The starting design is a nanobody modelled against a CENP-V/GFA domain-containing protein from the fungal group leotiomyceta.

Target sequence: MALTGSCMCGAIAYKSDSDAAITALCHCIDCQKWTGGAFTSNAVVAEDDFSVTKGSPKQYDVTGASGKINHHFFCGDCGSSLYTRLDVMPGKIIIKAGGLDNGKANLDNKINVEFYCRDRVSYLQAAEGAKQEHLFG

Starting nanobody: DVQLVESGGGLVQAGGSLRLSCAASGFTFSDYLMYWGRQAPGKGREWVSGINALGNDTAYASSVKGRFTISRDNAKNTLYLQMNNLKPEDTALYYCARLDLLDILLDYWGQGTQVTVSS

Here is the predicted structure of the unmutated complex.
């Protein structure tokens, strides 16, 4: 079992049988508002490898800039952002890395790509070696 | 197969204008974010401008903002770059590219069209 994670209160837990195929930061305004932070930190895994092992997350849908739906999954009890499913990325689950156990929130200190870099807050710098995308889809 | 074919480049004097086109085929054009990049001789590739799938959100490199306008016509599967007030430093091979969200580290791009701006 490569990744496990949970919400802040422990009511919801999940796992991935594989490590992240892609690690990403997203700086878009929706990510800032949803998390109350400067960006989301993301571990992208195959949906077939992902399962919720405890509890039932709540869902909030937003139409993205592409016109496709972004499905946000969170804990209804504590509000923790857990993962998203994006209709523009079928077959993928986008785990919000902050919920990962065992130091995996660090994403092994490697960010493959940053999205919506035009919205990056000015006190942060680009992650070294990461592909810089100004938009998403 | 994914194909992107750029056209509209040429030789132009500083202060002039050009409109680049990118004809897309082999994929559902309206589902994809598209961008223009450029490569000047002896330099790395530079991102120039991007546009989302619907065409309602755009971004520009600071060096071209206010002078270049990206647009798309999803009915014609065509991406455009209107370049106004051209400068010698805009001289480059211009290419269009598609971001592949299912393989985020791989972009598809065309062969490019040469823009040469004389002083």
């Amino acid at each position: 079992m490569a990744l496990t994670g949970s919400c802040m209160c422990g009511a919801i837990a999940y796992k991935s049988d594989s490590d992240a195929a892609i690690t990403a930061l997203c700086h878009c305004i929706d990510c800032q508002k949803w998390t109350g932070g400067a960006f989301t930190s993301n571990a992208v895994v195959a949906e077939d490898d992902f399962s919720v092992t405890k509890g039932s997350p709540k869902q909030y849908d937003v139409t993205g800039a592409s016109g496709k739906i972004n499905h946000h999954f969170f804990c209804g009890d504590c509000g923790s952002s857990l993962y998203t499913r994006l209709d523009v990325m079928p077959g993928k689950i986008i785990i919000k890395a902050g919920g990962l156990d065992n130091g995996k929130a660090n994403l092994d200190n490697k960010i493959n790509v940053e999205f919506y870099c035009r919205d990056r807050v000015s006190y942060l710098q680009a992650a070294e070696g990461a592909k810089q995308e100004h938009l998403f889809g | 197969d994914v194909q992107l074919v750029e056209s509209g480049g040429g030789l132009v004097q500083a202060g002039g204008s050009l409109r680049l086109s990118c004809a897309a085929s082999g994929f559902t054009f309206s589902d994809y974010l598209m961008y223009w990049g450029r490569q000047a001789p002896g330099k790395g590739r530079e991102w120039v401008s991007g546009i989302n799938a619907l065409g309602n959100d755009t971004a520009y490199a600071s060096s071209v903002k206010g002078r270049f306008t990206i647009s798309r016509d999803n009915a014609k599967n065509t991406l455009y770059l209107q370049m106004n007030n051209l400068k010698p430093e805009d001289t480059a091979l211009y290419y269009c590219a598609r971001l592949d969200l299912l393989d985020i580290l791989l972009d598809y791009w065309g062969q490019g069209t040469q823009v040469t701006v004389s002083s």

Every structure and outcome here is computed, and nothing has been measured. Residues are numbered sequentially along each chain, not by an antibody scheme.

The nanobody gathers its three binding loops around the target's C-terminal tail. In CDR1, Leu33 lies against target Leu135, Phe136 and Gly137, while framework Trp47 meets target His134. In CDR2, Asp57 forms a salt bridge with target Arg118, Thr58 adds a backbone hydrogen bond to it, and Leu54 and Ala59 touch target Ser66 and Leu135, respectively. CDR3 is largely hydrophobic, covering target residues that include Ile22, Val88, Met89 and Phe115. Its Leu99 rests on target Glu133, and its Asp107 pairs with target Lys131 while lying near the like charge of Glu133. This is the first working design, the reference for each new design until one surpasses it.

What does D57Q+L101I+L105R do to the starting design?

Result: Predicted binding is weaker. Binder Asp57 had paired with target Arg118, Leu101 had touched target Val88 and the tail, and Leu105 had met target Ile22 and Asn112. The variant cannot be placed reliably, so its contacts are unknown. Removing a charge pair and putting arginine beside a hydrophobic residue are both plausible costs.

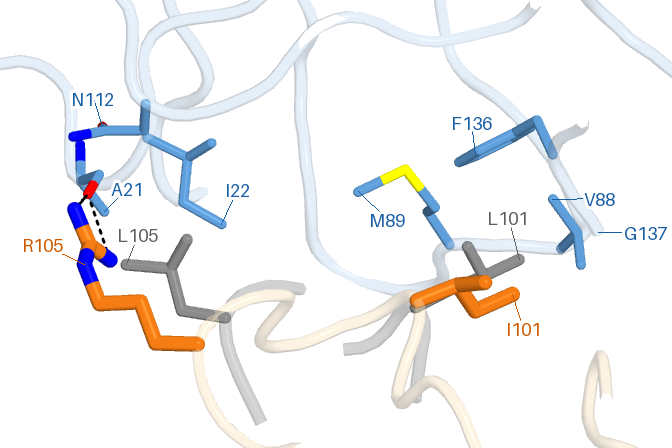
L101I and L105R near target Ile22, Val88, Asn112 and Phe136, with old side chains gray, new ones orange and target residues blue. Here and below, any dashes link polar atoms that lie close in one sampled model; the discussion ignores those that don't recur across predictions.

How does L33F+Y35F+L99K, spanning CDR1 and CDR3, fare?

Result: It is far superior by the score and becomes the working design. Binder Phe33 keeps target Leu135 and Phe136 and also reaches Ala65 and Tyr116. Binder Phe35 touches target Gly137, where tyrosine had no consistent partner. Binder Lys99 forms a salt bridge with target Glu133 and leans on Phe136, despite the nearby positive charge of target Lys131. Smaller contacts rearrange in CDR2 and CDR3. Broader aromatic packing and a matched charge probably help, though their shares cannot be separated.

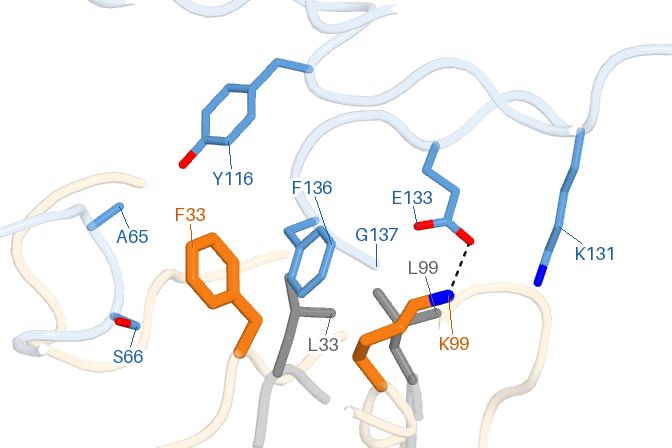
L33F and L99K with target Ala65, Tyr116, Lys131, Glu133 and Phe136.

What follows from D31E+G50F+D57V, in CDR1 and CDR2?

Result: The model finds this design much less likely to bind. Binder Asp31 had only grazed target Ser66 and Lys68, as Gly50 had target Leu135. No dependable arrangement emerges, but valine cannot keep the salt bridge to target Arg118, and phenylalanine may not fit where glycine sat.

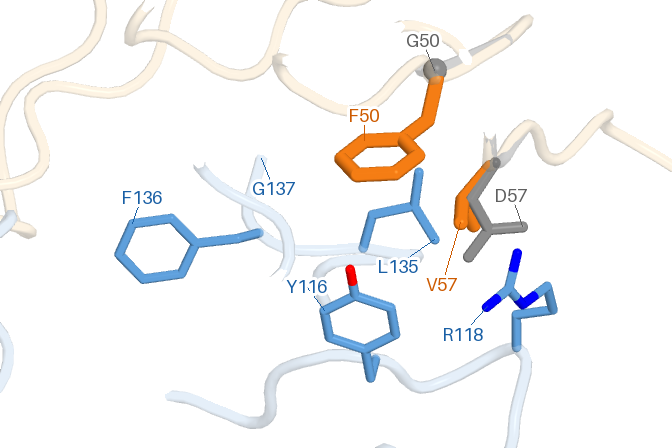
D57V and G50F, overlaid on the earlier design's pose, near target Tyr116, Arg118 and Leu135.

What is the effect of N52M+D103N?

Result: The design is inferior by the score. In CDR2, Met52 keeps asparagine's contact with target Ala65 and adds Tyr116 and Leu135. CDR3 position 103 merely brushes target Ile22 either way. The contacts do not explain the decline.

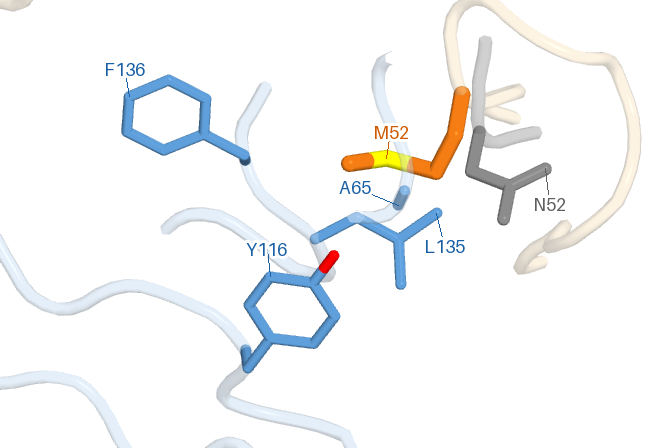
N52M beside target Ala65, Tyr116 and Leu135.

How does the working design respond to F33L+K99W?

Result: Predicted binding is far weaker. Binder Phe33 had spanned target Ala65, Tyr116 and the tail, and Lys99 had paired with target Glu133. The model cannot settle on a new pose. Leucine's shorter reach and tryptophan's uncharged bulk could both contribute.

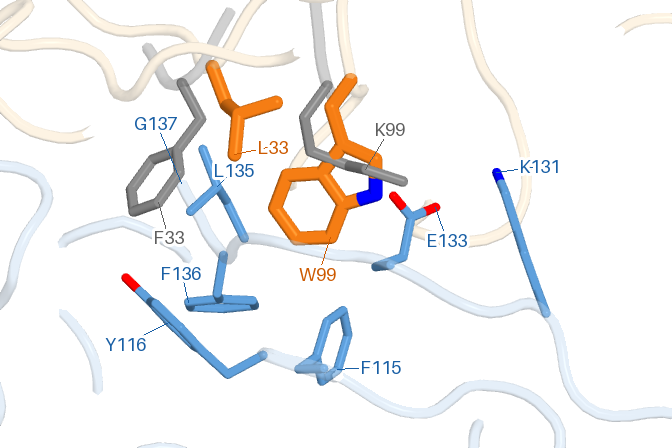
K99W and F33L among target Tyr116, Glu133, Leu135 and Phe136.

What happens with S30D+D31L+D57I?

Result: By the score, it is far inferior. Binder Ser30 and Asp31 had been at the fringe of the interface near target Ser66, whereas Asp57 had engaged target Arg118. That makes the missing salt bridge the natural suspect, although the variant's placement is too uncertain to tell.

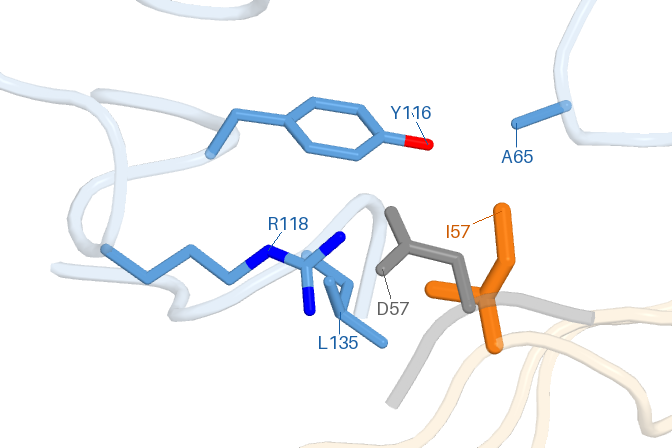
D57I near target Ala65, Tyr116 and Arg118.

Where does F33A+L105H leave the design?

Result: It is much less likely to bind, by the model. Alanine removes the binder ring that lay against target Tyr116 and the tail. Histidine brings polarity to where Leu105 met target Ile22, Asn112 and Val113. With no trustworthy pose, lost hydrophobic packing is only an inference.

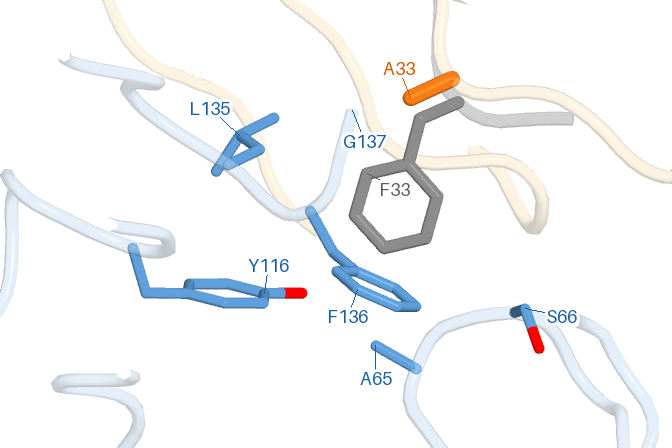
F33A with target Ala65, Tyr116, Leu135 and Phe136.

What comes of F33Y+A59Q?

Result: Binding is predicted to be weaker. Binder Tyr33 hydrogen-bonds to target Tyr116 and keeps the tail contacts, but gives up Ala65. In CDR2, Gln59 retains target Leu135 and adds Arg118, while in CDR3, Ile104 loses target Phe136. The new polar groups may not repay the cost of shedding their water.

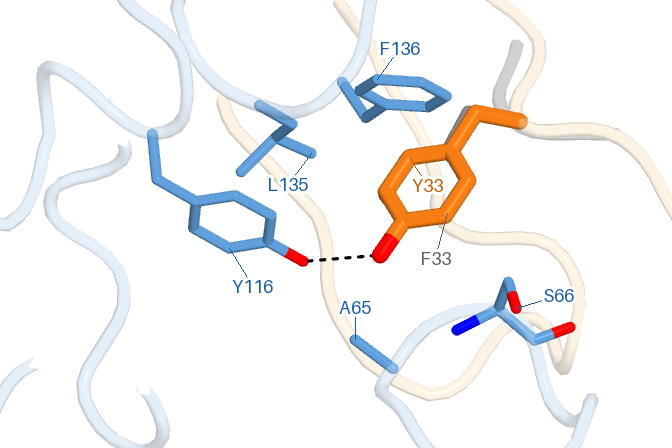
F33Y beside target Ala65, Tyr116 and Phe136.

How does L54P+I104L, in CDR2 and CDR3, compare?

Result: Predicted binding is stronger, and both substitutions join the working design. Binder Leu54 had only skimmed target Ala65 and Gly67. Pro54 sits against target Ser66, and binder Asn52 gains a hydrogen bond to the backbone of target Ala65. Binder Leu104 keeps target Met89 and Phe115 but drops isoleucine's contacts with Ile22 and Phe136. Proline may hold CDR2 in a suitable shape, though either substitution could carry the gain.

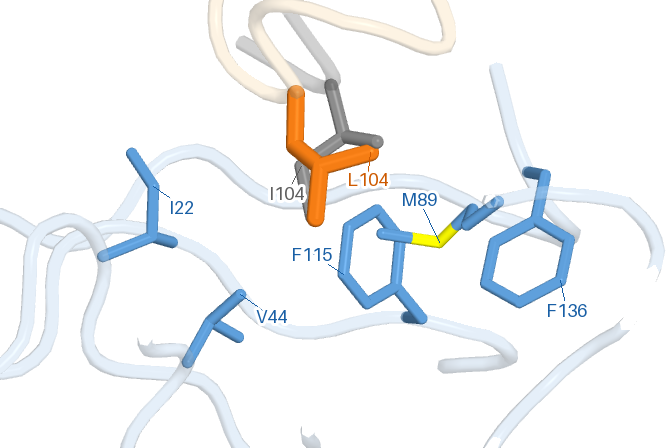
I104L among target Ile22, Met89, Phe115 and Phe136.

What does F33L+L105Y change?

Result: This design is far inferior by the score. Binder Leu33 touches only target Leu135 and Gly137, giving up Ala65, Ser66, Tyr116 and Phe136. Binder Tyr105 hardly reaches the target, losing leucine's packing and its backbone hydrogen bond to Lys131. Binder Leu104 takes over that bond but leaves target Met89, and binder Phe35 and Lys99 each lose a tail contact. Both loops appear to fit less closely.

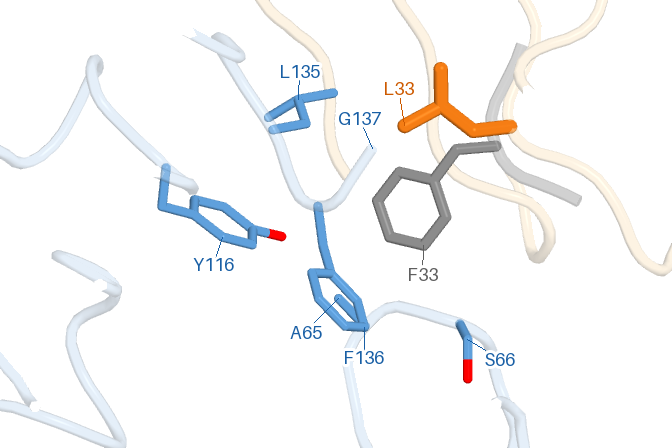
F33L near target Ala65, Tyr116, Leu135 and Gly137.

How does the model judge F33L+K99L+L104I?

Result: Binding is predicted to be much weaker. All three positions revert to their starting residues, and no reliable pose is found. Binder Ile104 served in earlier working designs, so the likelier costs are the Phe33 ring and the charge that paired Lys99 with target Glu133.

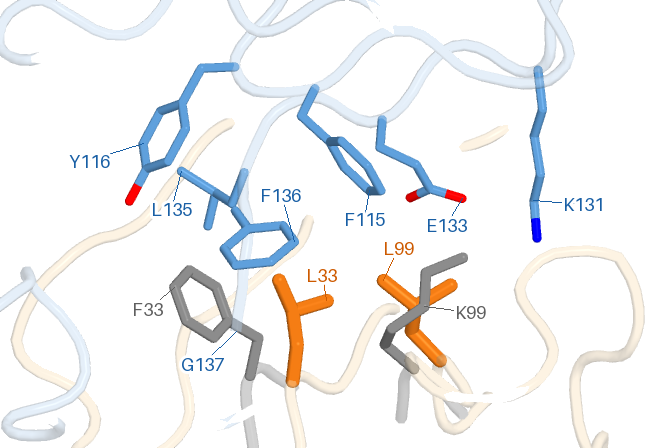
F33L and K99L with target Tyr116, Glu133 and Phe136.

What about A53S+T58D, both in CDR2?

Result: Predicted binding is about the same, and the working design is kept. Binder Ser53 touches target Ser66 as alanine did, and Asp58 preserves threonine's backbone hydrogen bond to target Arg118. A bond made through the backbone plausibly depends little on the side chain.

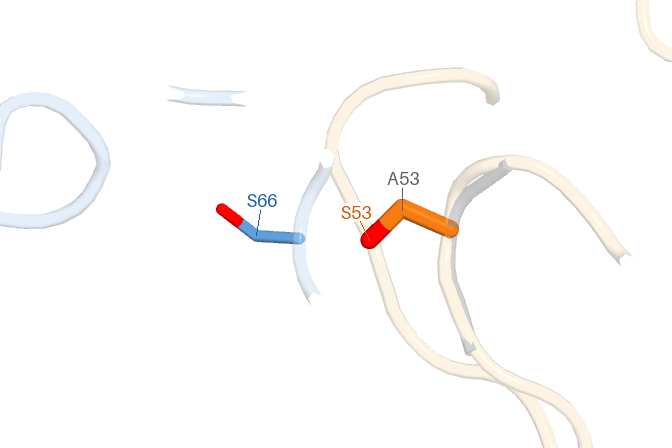
A53S next to target Ser66.

How does I51L+D57Y+L106F turn out?

Result: By the model, it is far less likely to bind. Binder positions 51 and 106 stay marginal, near target Leu135 and Lys131, respectively. The clear change is that binder Tyr57 lies against target Tyr116 and Arg118 in place of the salt bridge, suggesting that packing is a poor substitute for charge here.

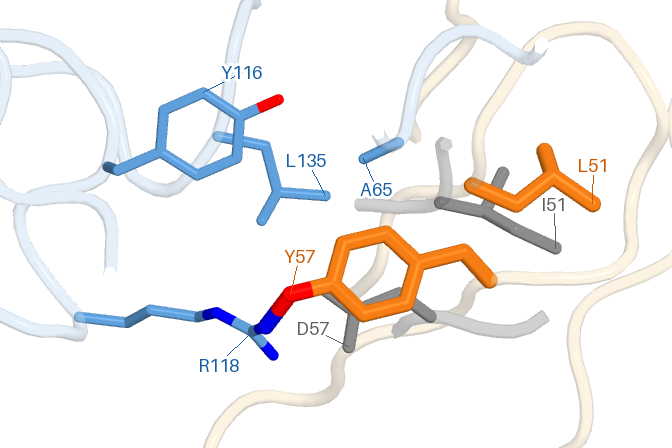
D57Y and I51L near target Tyr116, Arg118 and Leu135.

What does A53Q+D57E+L105S bring?

Result: Predicted binding is much weaker. Binder Gln53 still touches target Ser66, and Glu57 keeps the bridge to target Arg118 while adding contact with Ala65 and a hydrogen bond to Tyr116. But Ser105 holds none of leucine's contacts, the nanobody shifts, and its Phe33 loses target Ala65, Ser66 and Tyr116. The longer acid or the missing leucine may drive the shift, which a few new contacts elsewhere do not offset.

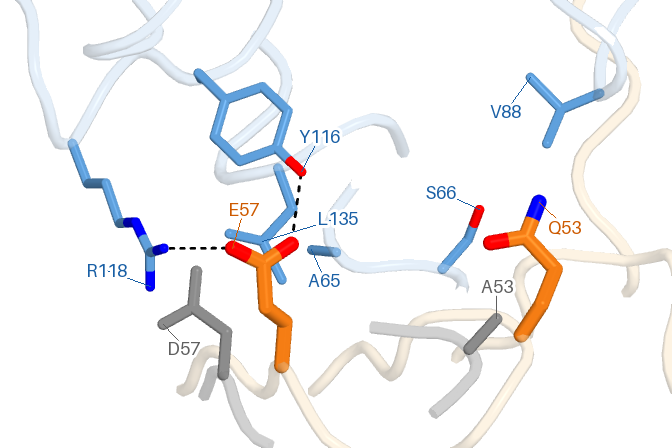
D57E and A53Q with target Ala65, Ser66, Tyr116 and Arg118.

What is the verdict on F33S+F35Y+L104Y?

Result: It is far inferior by the score. The pose is unresolved, but serine cannot cover the surface that binder Phe33 did. The tyrosines add a hydroxyl where binder Phe35 met target Gly137 and polar bulk where Leu104 met target Met89 and Phe115. Any of these could disturb nonpolar packing.

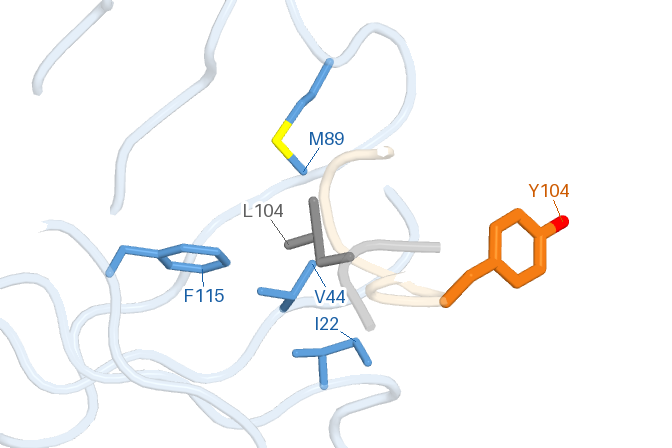
L104Y, overlaid on the earlier design's pose, among target Ile22, Val44, Met89 and Phe115.

How does D31N+N52D, which moves a charge from CDR1 to CDR2, perform?

Result: The model rates it less likely to bind. In the current working design, Asp31 forms a salt bridge with target Lys68, which Asn31 only brushes. Binder Asp52 loses the hydrogen bond to the backbone of target Ala65, probably because aspartate lacks asparagine's donor group. Binder Phe33 and Pro54 also part from target Ser66.

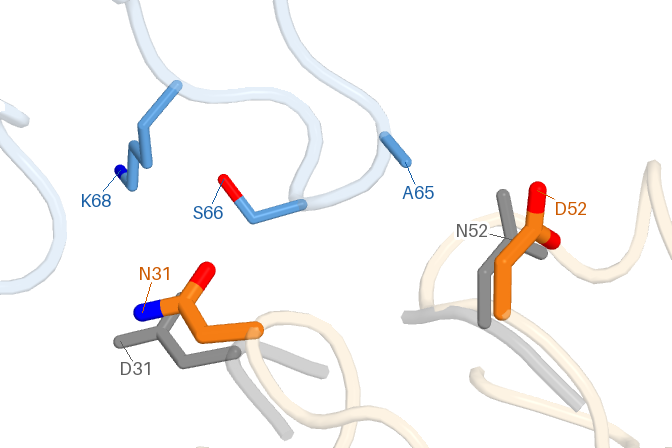
D31N and N52D beside target Ala65, Ser66 and Lys68.

What happens under F33L+F35Y+K99F?

Result: Modelled binding is far weaker. CDR1 returns to its starting sequence, giving up the phenylalanines that covered target Tyr116 and the tail. Binder Phe99 cannot replace lysine's salt bridge to target Glu133. Both are plausible causes, though no convincing pose is available to check.

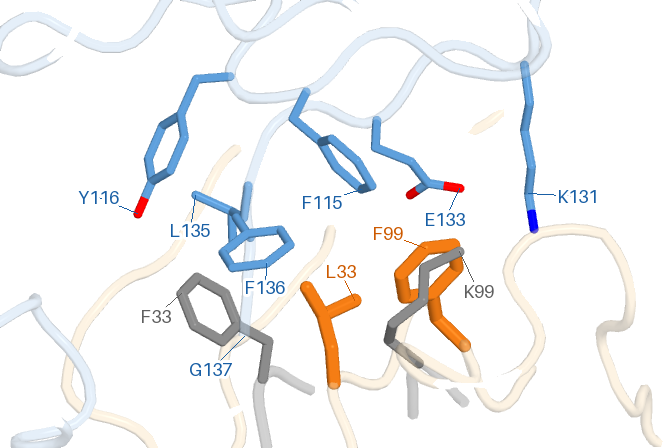
F33L and K99F near target Tyr116, Glu133, Phe136 and Gly137.

How does F33P+K99L+L104F fare?

Result: By the score, the design is far inferior. Binder Pro33 retains only target Phe136, and Leu99 touches target Glu133 without a charge to pair with it. Binder Phe104 keeps target Met89 and Phe115 and adds Phe136 and a backbone hydrogen bond to Lys131. However, neighbouring Leu105 loses target Ile22 and Val113, and binder Phe35 loses target Gly137. The losses appear to outweigh the added contacts.

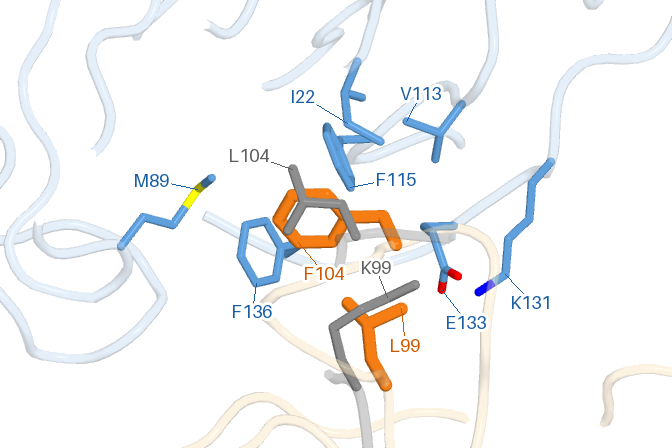
L104F and K99L among target Met89, Phe115, Lys131, Glu133 and Phe136.

The best design overall carries L33F+Y35F+L54P+L99K+I104L. Its predicted binding is far stronger than that of the starting design, with moderate confidence in the modelled interface.

Final nanobody: DVQLVESGGGLVQAGGSLRLSCAASGFTFSDYFMFWGRQAPGKGREWVSGINAPGNDTAYASSVKGRFTISRDNAKNTLYLQMNNLKPEDTALYYCARKDLLDLLLDYWGQGTQVTVSS

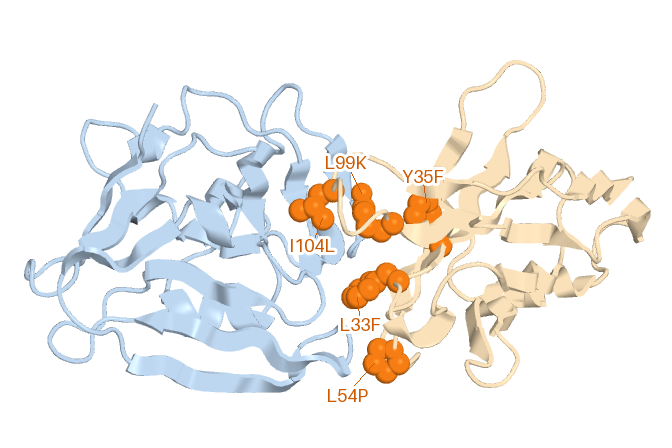
The whole final complex, with the target pale blue, the binder pale orange and side chains that differ from the start as orange spheres.

What does this target want from a binder? Substitutions always came in groups, so each position's role is inferred. The predictions favor nonpolar cover for the target's tail, with binder Phe33 spanning target Leu135, Phe136, Tyr116 and Ala65, and binder Phe35 against target Gly137. In CDR3, they favor Leu104 against target Met89 and Phe115, and Leu105 against target Ile22 and Val113.

Around this packing, they favor matched charges: binder Lys99 with target Glu133, Asp57 with target Arg118, and Asp31 with target Lys68. Beside target Ala65 and Ser66, they favor the binder's hydrogen-bonding Asn52 together with Pro54. Binder Trp47 and Asp107 also make contacts but were never varied, while Ser53 and Asp58 are tolerated together.

The predictions argue against smaller or more polar residues at binder position 33, uncharged ones at 99, and polar or bulky replacements for Leu105. Every design replacing Asp57 also falls behind, even with glutamate. Extra contacts alone are no reason to keep a substitution, since several designs gain them and still have weaker predicted binding.